Our target is an SH3b domain-containing protein from Sphingomonadales. The site we are looking at is built largely from loops, with contributions from helices and strands, and it mixes hydrophobic side chains with charged ones.

Here is the target: MRGSAALLLLLLACACDPGTAPAEQVAEKAAEKAAAIVDPPPAAAEPLAKGRYAPRNECVEIADATDFRQQIIEAVQLRDTDALLQLVADDVKLDFGGGAGKAELRKRLGDPALGLWRKLDALLPLGCAKGAQGGITIPWIFAQDPPVDPFAGMLVTGEDVSVLPRPVATAAPIGTVSWDVVEVTGFEPEAAFQRIMLPDKREGFIASDKLRSLVDYRLLASSRNGVWSVTSFVAGD

And here is the starting design, a 71-residue minibinder: RRRRRRRRRARKIFKKLRKESGKKTKEEMIELFEKLFKKLKKDDDDDDDDDFYKKNKNRFYIFFYILYPPK

In silico complex, binder last:
């Protein structure tokens, strides 16, 4: 029963009924609880899906970070600029060229060419990593620093995503990828499928809506004097 | 030696593109990319340079369309 406290925290962070799946994995029997080894780990957050880089929510272990993330999620769901800006530091970093601050973020959120609301929709479900000095990083994979070229590497978002031999939806798949990184070798911004290379060097095509660049936007946040705020919302490396 | 020098030049180009992306419009960024990579292609006379140029063009397109997603 060692995991009871960690399971409770994980279950609270998931905002769901204690799932059948986590209980089944932790050697369940009415009370499981057969997982009592010498020292149950402070649980590495359970992955949200199968795959090497499937999102994990490590932030359930950090005081008040869960409520903070939920406030961001609500502001983004409502497209509520004022609510979002209240969750952002006055000096929030927005790029590598000196773009910063709430007024600049408001301007960018209002620019349809940047599509930042949709970027936040795509970003926020991708887990949460504990950062150095008590901060948090979204997406979780950004803190994992995969050993690939970050400008060409992309995360395959989903389980059993088809790898196709040709860039057409009706081609019979030659394999699948679940939450792992591929290299995009000939990016075409308007194409429905992108040419990719797998880690084992096989080539194929994956649907564009299942690919996310490793240098896409990320959120960094931290607590300053007990007040959580987003300190960085930047793309690029 | 030659490959190491080319990689340093590409890193400098991407550092500049990244820094300027917060200061320039979409159109200005396209012009800057074309200017910087045209110069890189002009300075390289080797057949292997086409692959190096194509790889870096691919990397730029990915970065650029993160900032300016297609509809």
């Amino acid at each position: 029963m060692r995991g009871s406290a960690a399971l409770l925290l994980l279950l609270l962070a998931c905002a769901c009924d204690p799932g059948t799946a986590p209980a089944e994995q932790v050697a369940e029997k009415a009370a499981e609880k057969a997982a009592a080894i010498v020292d149950p780990p402070p649980a590495a957050a359970e992955p949200l899906a199968k795959g090497r880089y499937a999102p994990r929510n490590e932030c359930v272990e950090i005081a008040d970070a869960t409520d903070f993330r939920q406030q961001i999620i609500e502001a983004v769901q409502l497209r509520d600029t004022d609510a979002l800006l209240q969750l952002v530091a006055d000096d929030v970093k927005l790029d590598f060229g000196g773009g910063a601050g709430k007024a600049e973020l408001r301007k960018r959120l209002g620019d349809p060419a940047l599509g930042l609301w949709r970027k936040l929709d795509a970003l926020l479900p991708l887990g949460c990593a504990k950062g150095a000095q008590g901060g948090i990083t979204i997406p979780w994979i950004f803190a994992q620093d995969p050993p690939v070229d970050p400008f060409a590497g992309m995360l395959v978002t989903g389980e059993d995503v088809s790898v196709l031999p040709r860039p057409v939806a009706t081609a019979a798949p030659i394999g699948t990828v679940s939450w792992d990184v591929v290299e995009v070798t000939g990016f075409e911004p308007e194409a429905a499928f992108q040419r990719i290379m797998l880690p084992d060097k096989r080539e194929g095509f994956i649907a564009s809506d299942k690919l996310r660049s490793l240098v896409d936007y990320r959120l960094l946040a931290s607590s300053r004097n007990g007040v959580w705020s987003v300190t960085s919302f930047v793309a690029g490396d | 030696r030659r490959r190491r020098r080319r990689r340093r030049r590409a890193r400098k180009i991407f550092k500049k593109l990244r820094k300027e992306s917060g200061k320039k419009t979409k159109e200005e960024m396209i012009e800057l990319f074309e200017k910087l990579f045209k110069k890189l292609k002009k300075d390289d006379d080797d057949d292997d340079d086409d692959d190096f140029y194509k790889k870096n063009k691919n990397r730029f397109y990915i970065f650029f369309y993160i900032l300016y997603p297609p509809k």

All the structures and binding effects that follow are computed predictions, not laboratory measurements. Residues numbered up to 71 are the binder's, and every higher number we meet is the target's.

At the outset, binder helix 1 meets Phe96, Gly97, Phe151 and Asp237. Helix 3 covers Asp149, Phe151, Met154, Phe187 and the stretch around Val215, while the tail reaches Leu114 and Pro189. Each trial mutates the best design so far, which we call the template, and is judged against it.

We begin with p.Phe63Met/p.Leu67Met, which is predicted to impair binding severely. In helix 3, Phe63 rests against Phe151 and Gly236, whereas methionine keeps only Gly236. Phe14 also loses Phe151, although Arg18 gains a salt bridge to Asp237. Position 67 merely grazes the target either way, so a disrupted aromatic cluster is a plausible cause.

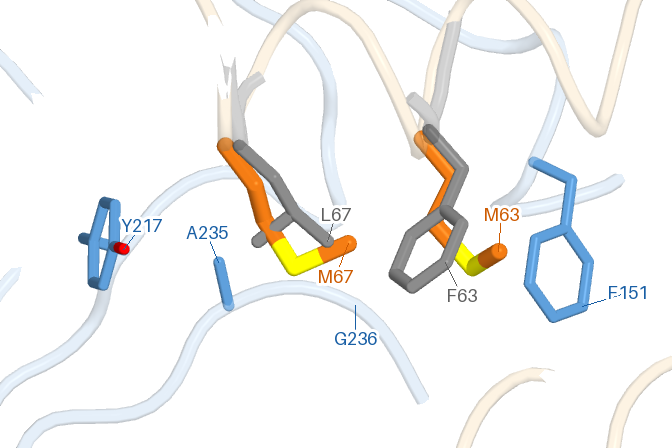
The p.Phe63Met/p.Leu67Met mutations, with old side chains gray, new ones orange, and target residues Phe151, Tyr217, Ala235 and Gly236 blue. Dashes in these pictures mark polar contacts in a single prediction; the text goes by what most predictions agree on, which may be fewer bonds.

Trial 2, p.Arg59Lys/p.Leu67Tyr, is also predicted to impair binding greatly. The template's Arg59 forms a salt bridge with Asp149 and leans on Phe151. The variant cannot be placed reliably, so we cannot tell whether the shorter cation or the bulkier ring is responsible.

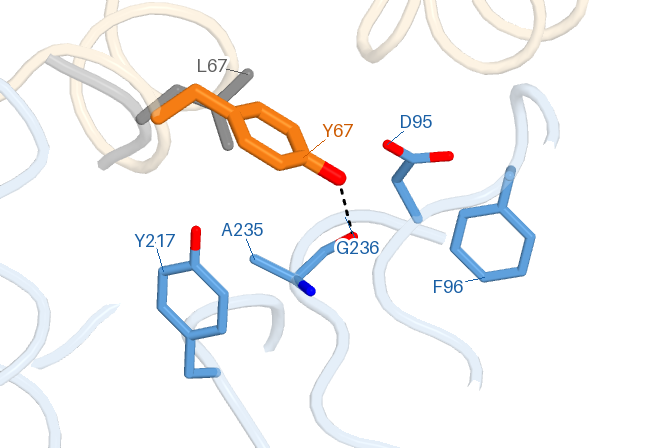
The p.Leu67Tyr mutation near target residues Asp95, Phe96, Tyr217 and Ala235.

With p.Asn58Ala/p.Ile66Asp, binding is predicted to be sharply impaired. Asn58 hydrogen-bonds to the backbone of Val184 and Phe187, and Ile66 nestles against Ser213, Val215, Asp216 and Tyr217. No dependable pose emerges, but alanine lacks the side-chain amide, and aspartate would presumably bury a charge beside Asp216.

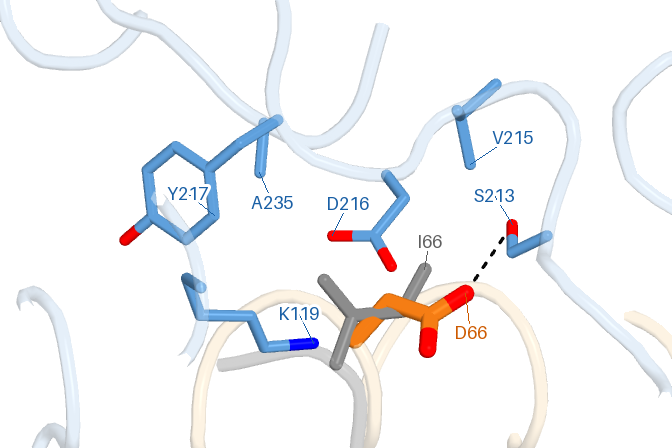
The p.Ile66Asp mutation among target residues Ser213, Val215, Asp216 and Tyr217.

Moving to the tail, p.Tyr68Met/p.Pro70Asn is predicted to impair binding heavily. Tyr68 only brushes Ala113, and Pro70 sits against Pro189. These modest contacts do not explain so large an effect, and the variant's own are uncertain.

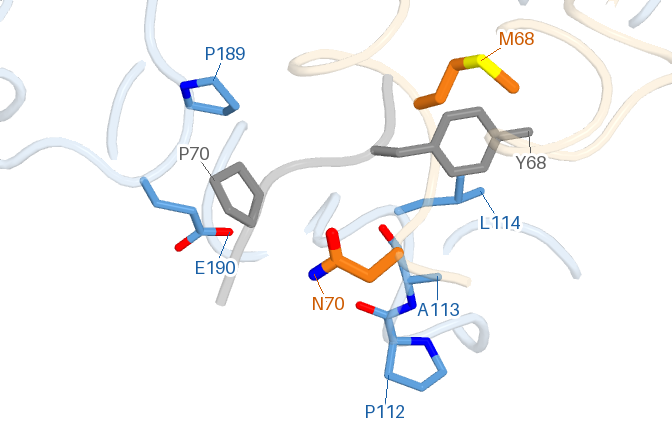
The p.Tyr68Met/p.Pro70Asn variant overlaid on the template's pose, near target residues Ala113, Leu114 and Pro189.

In trial 5, p.Leu67Val/p.Pro69Arg is predicted to impair binding severely. Pro69 had rested on Leu114, and the binder now has no clear placement. Losing proline's rigidity could matter, as could valine's poorer fit to a helix. The starting design remains our template.

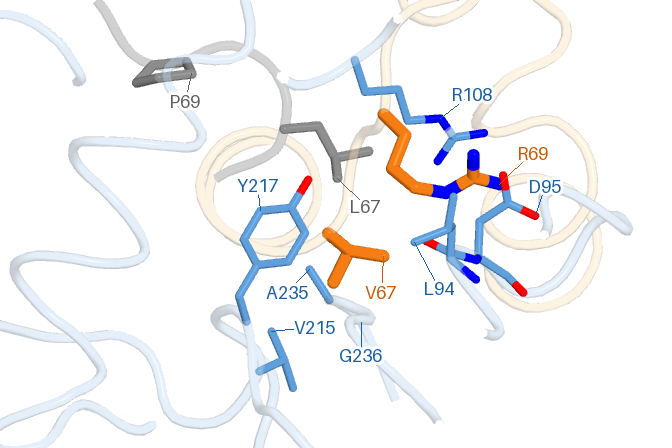
The p.Leu67Val/p.Pro69Arg variant overlaid on the template's pose, near target residues Asp95, Arg108 and Tyr217.

Next, p.Ile66Val/p.Lys71Gln is predicted to improve binding. Val66 keeps the backbone hydrogen bond to Lys119 and the packing against Val215 and Asp216, but gives up Ser213 and Tyr217. Gln71 skims Pro112 and Ala113, where lysine had no steady partner, and Arg18 loses its hydrogen bond to the Asp237 backbone. The contacts offer no obvious explanation, though the smaller valine may fit more comfortably. Both mutations enter the template.

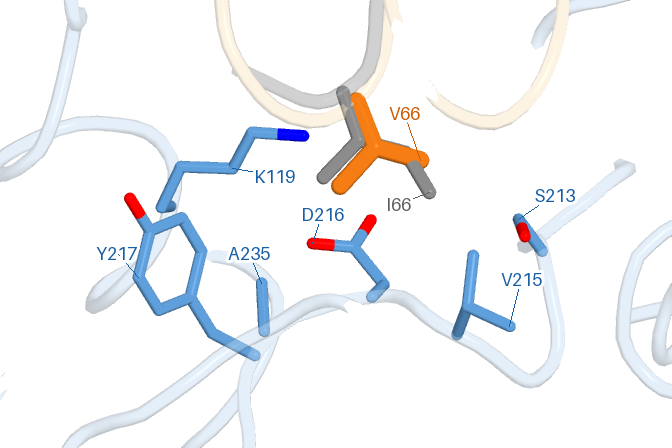
The p.Ile66Val mutation with target residues Lys119, Val215, Asp216 and Tyr217.

Over in helix 1, p.Phe14Leu/p.Lys23Trp is predicted to impair binding. Trp23 keeps lysine's contact with Gly97, adds a hydrogen bond to its backbone and reaches Gly98. However, Leu14 scarcely reaches Phe151, and Pro69 leaves Leu114. Those hydrophobic losses may outweigh the gains.

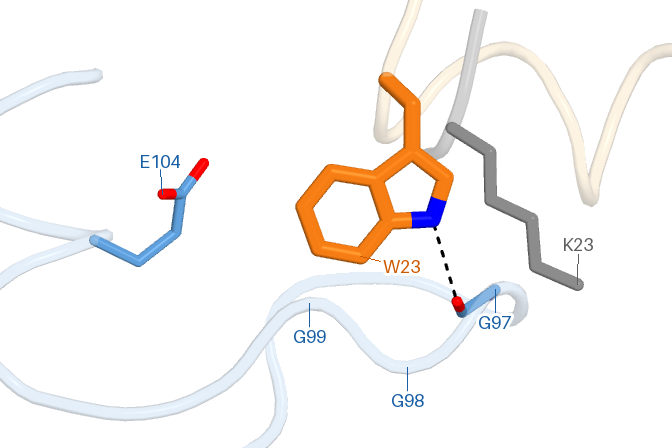
The p.Lys23Trp mutation beside target residues Gly97, Gly98 and Gly99.

Trial 8, p.Ile62Val/p.Phe63Met, is predicted to impair binding greatly. Position 62 retains Met154 and Phe187 but loses Val184, while position 63 retains Phe151 but loses Gly236. Asn58 shifts a hydrogen bond from Val184 to Thr185, Tyr61 meets Phe187, and Lys23 and Pro70 lose their packing. Smaller side chains here seem to unsettle the wider interface.

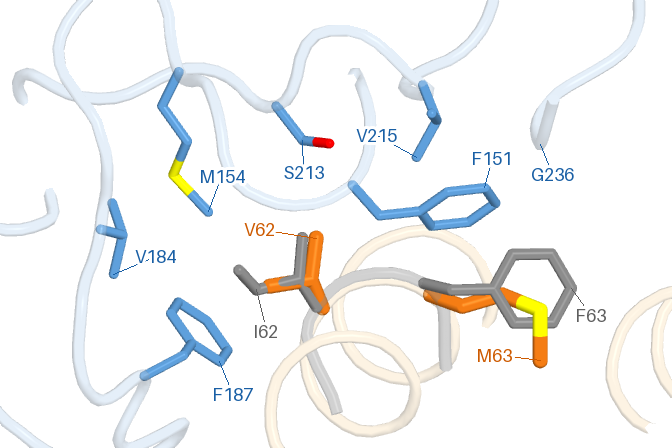
The p.Ile62Val/p.Phe63Met mutations facing target residues Phe151, Met154, Val184 and Phe187.

For p.Pro70Asn/p.Gln71Asp, predicted binding is essentially unchanged, and the template stays. Asn70 trades Pro189 for a glancing touch on Ala113, and Asp71 has no lasting partner. This tolerance of Asn70 hints that Met68 was the trouble in trial 4, although the template differed.

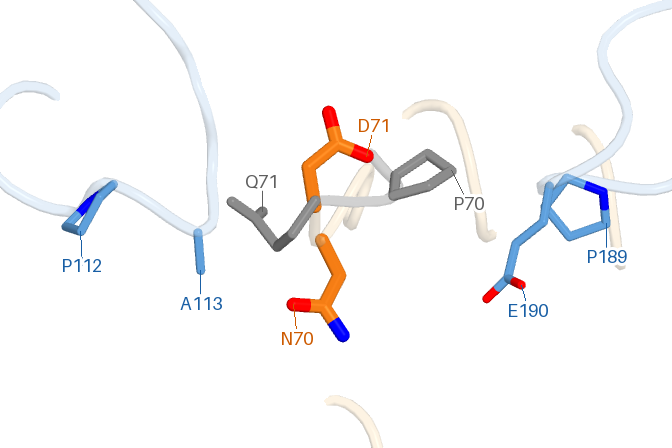
The p.Pro70Asn/p.Gln71Asp mutations near target residues Pro112, Ala113 and Pro189.

Then comes p.Ile62Phe/p.Pro70Leu, predicted to impair binding drastically. Ile62 fits among Met154, Val184 and Phe187, where a phenyl ring may be too large. With Pro70 also replaced and no trustworthy pose, that remains an inference.

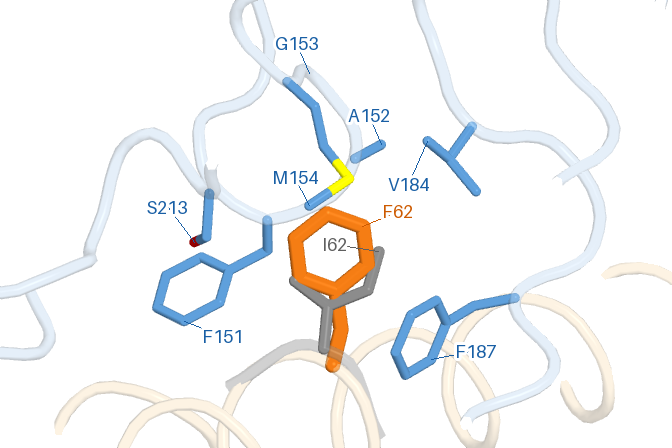
The p.Ile62Phe mutation among target residues Phe151, Met154, Val184 and Phe187.

In trial 11, p.Arg18Phe/p.Leu67Trp is predicted to impair binding. Phe18 adds Phe151 and Gly236 to arginine's contacts with Phe96 and Asp237, and Trp67 settles against Leu114. Yet Phe14 and Phe63 both lose Phe151, and Val66 loses Val215. The new rings appear to displace existing packing.

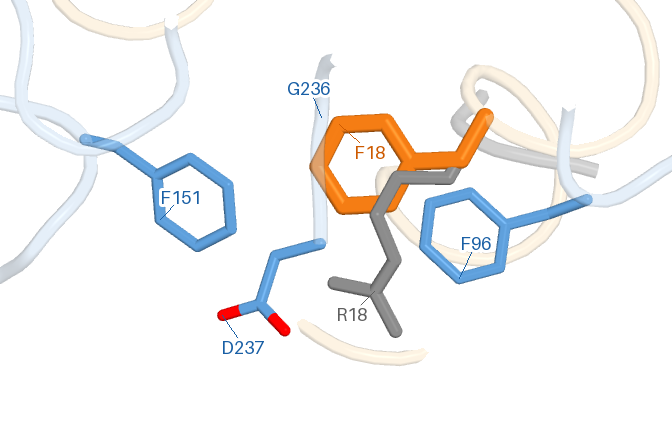
The p.Arg18Phe mutation with target residues Phe96, Phe151, Gly236 and Asp237.

The pair p.Val66Ile/p.Pro69Gly is predicted to impair binding severely. No reliable complex emerges, although the starting design managed one with Ile66. Suspicion therefore falls on glycine, which removes the ring that lay against Leu114 and probably loosens the tail.

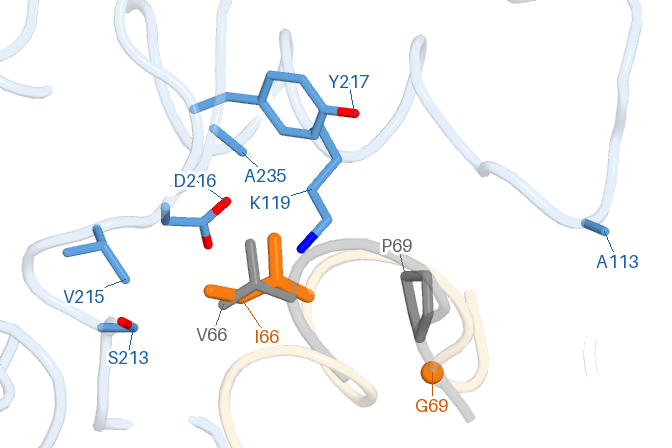
The p.Val66Ile/p.Pro69Gly mutations near target residues Ala113, Lys119, Val215 and Asp216.

With p.Asn58Tyr/p.Tyr61Phe, binding is predicted to stay about level, so neither mutation is kept. Tyr58 gives up asparagine's hydrogen bonds and lies along Thr185, Gly186 and Phe187, while Phe61 closes in on Phe187. Added packing may offset the lost polar contacts.

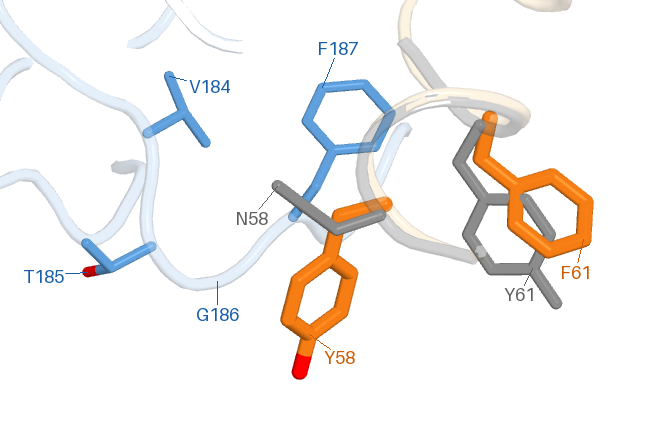
The p.Asn58Tyr/p.Tyr61Phe mutations alongside target residues Val184 through Phe187.

Trial 14, p.Ile62Glu/p.Leu67Glu, is predicted to impair binding profoundly. The variant's placement is uncertain, but Ile62 occupied a hydrophobic patch, and Leu67 lay near Leu114 and Tyr217. Stripping water from carboxylates in such surroundings is likely to be costly.

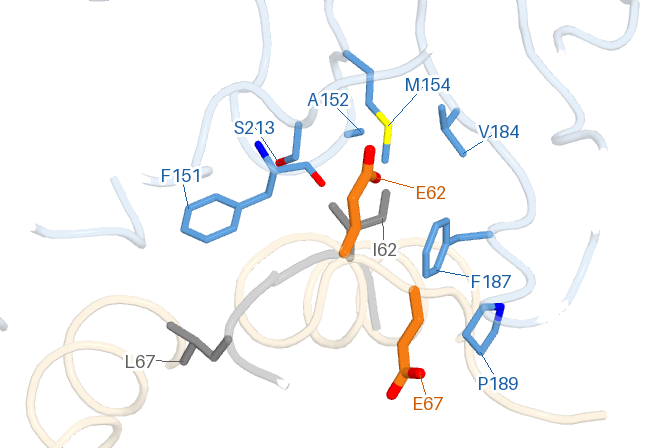
The p.Ile62Glu/p.Leu67Glu variant overlaid on the template's pose, with target residues Met154, Val184 and Phe187.

Back at the tail, p.Pro70Asp/p.Gln71Leu is predicted to leave binding much the same. Asp70 exchanges proline's contact with Pro189 for a salt bridge to Arg118, and Leu71 finds no stable contact. An exposed ion pair may be worth little, and we keep the template.

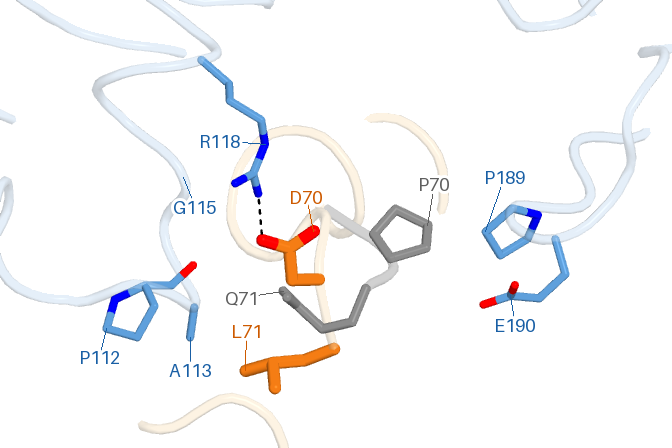
The p.Pro70Asp/p.Gln71Leu mutations near target residues Ala113, Arg118 and Pro189.

Now p.Tyr65His/p.Tyr68Phe is predicted to improve binding. His65 in helix 3 keeps Phe187 but releases Pro189, and Phe68 keeps Leu114 but releases Ala113. Pro70 also leaves Pro189, while Pro69 gains Lys119. The tail may sit better against the target's helical edge, though neither mutation can be credited alone. Both join the template.

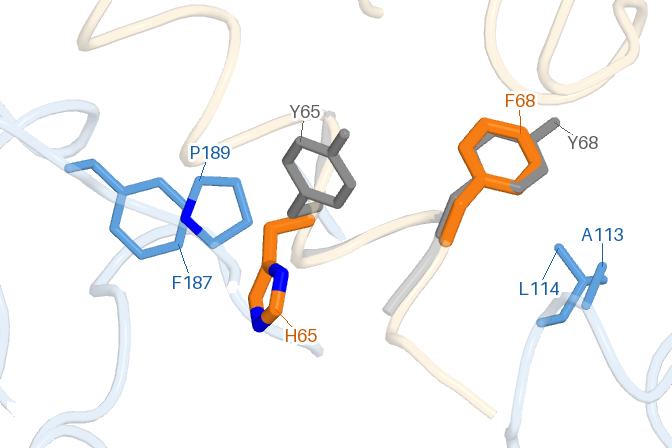
The p.Tyr65His/p.Tyr68Phe mutations with target residues Ala113, Leu114, Phe187 and Pro189.

In trial 17, p.Arg59Lys/p.Phe63Leu is predicted to impair binding. Lys59 preserves the salt bridge and the Phe151 contact but no longer packs against Asp149. Leu63 holds Phe151 and loses Gly236. Although Arg18 gains packing against Asp237, the replacements seem to fill this region less completely.

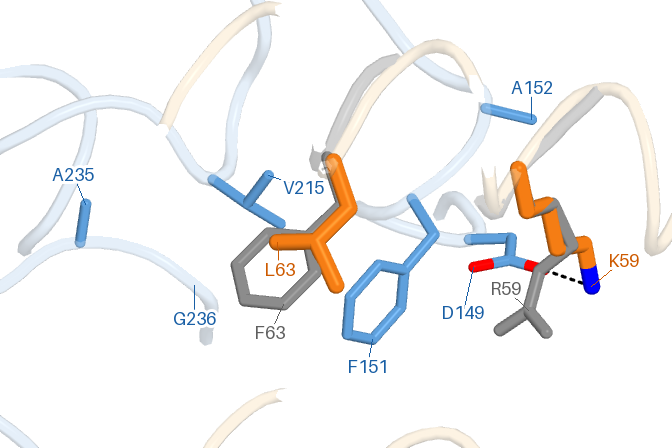
The p.Arg59Lys/p.Phe63Leu mutations facing target residues Asp149, Phe151 and Gly236.

For p.Arg18Val/p.Lys19Glu, the prediction is little change in binding, and the template stands. Val18 keeps Phe96 and gains Phe151, perhaps compensating for the lost salt bridge to Asp237. Position 19 hardly meets Phe96 and Gly97 with either charge.

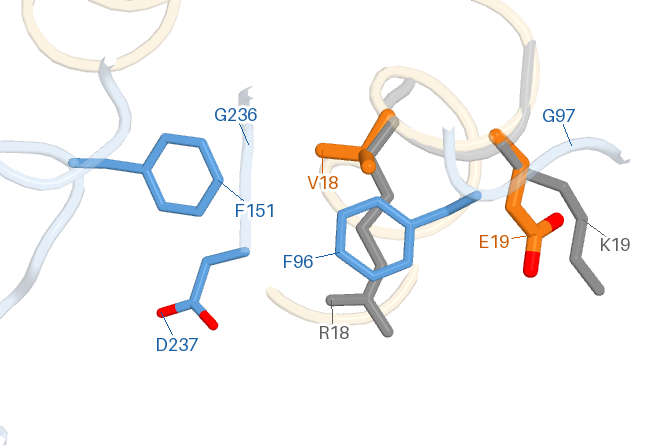
The p.Arg18Val/p.Lys19Glu mutations near target residues Phe96, Gly97, Phe151 and Asp237.

The best design overall thus carries p.Tyr65His/p.Ile66Val/p.Tyr68Phe/p.Lys71Gln. It is predicted to bind better than the start, with a confidently modelled interface.

Its sequence is: RRRRRRRRRARKIFKKLRKESGKKTKEEMIELFEKLFKKLKKDDDDDDDDDFYKKNKNRFYIFFHVLFPPQ

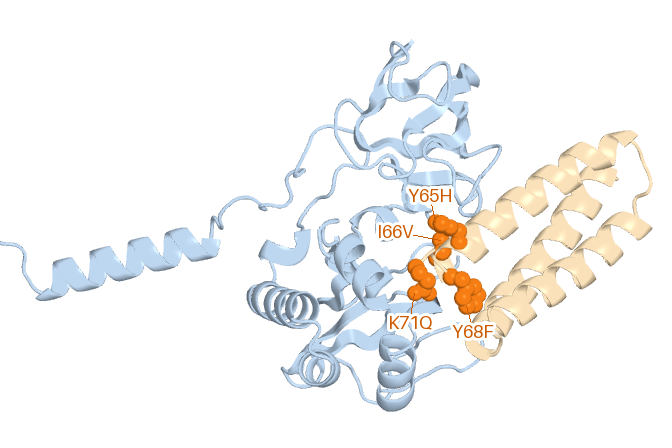
The whole final complex, with the target pale blue, the binder pale orange, and side chains that differ from the start as orange spheres.

So what does this target want? Because mutations came in pairs, preferences at single positions are inferences. The predictions favor an interface carried by helix 3, with isoleucine at 62 against Met154, Val184 and Phe187, and a compact valine at 66 against Val215 and Asp216. Around Phe151 they favor phenylalanines at 14 and 63, plus arginine at 59 paired with Asp149. They also favor histidine at 65 beside Phe187, together with phenylalanine at 68 and proline at 69 on Leu114.

There is more freedom at 58, where hydrogen bonding or aromatic packing can serve, and at 18, 19, 70 and 71. What the predictions advise against is acidic side chains at 62, 66 or 67, resizing Ile62, replacing Phe63 or Pro69, and adding bulky rings that win new contacts at the expense of the packing around Phe151.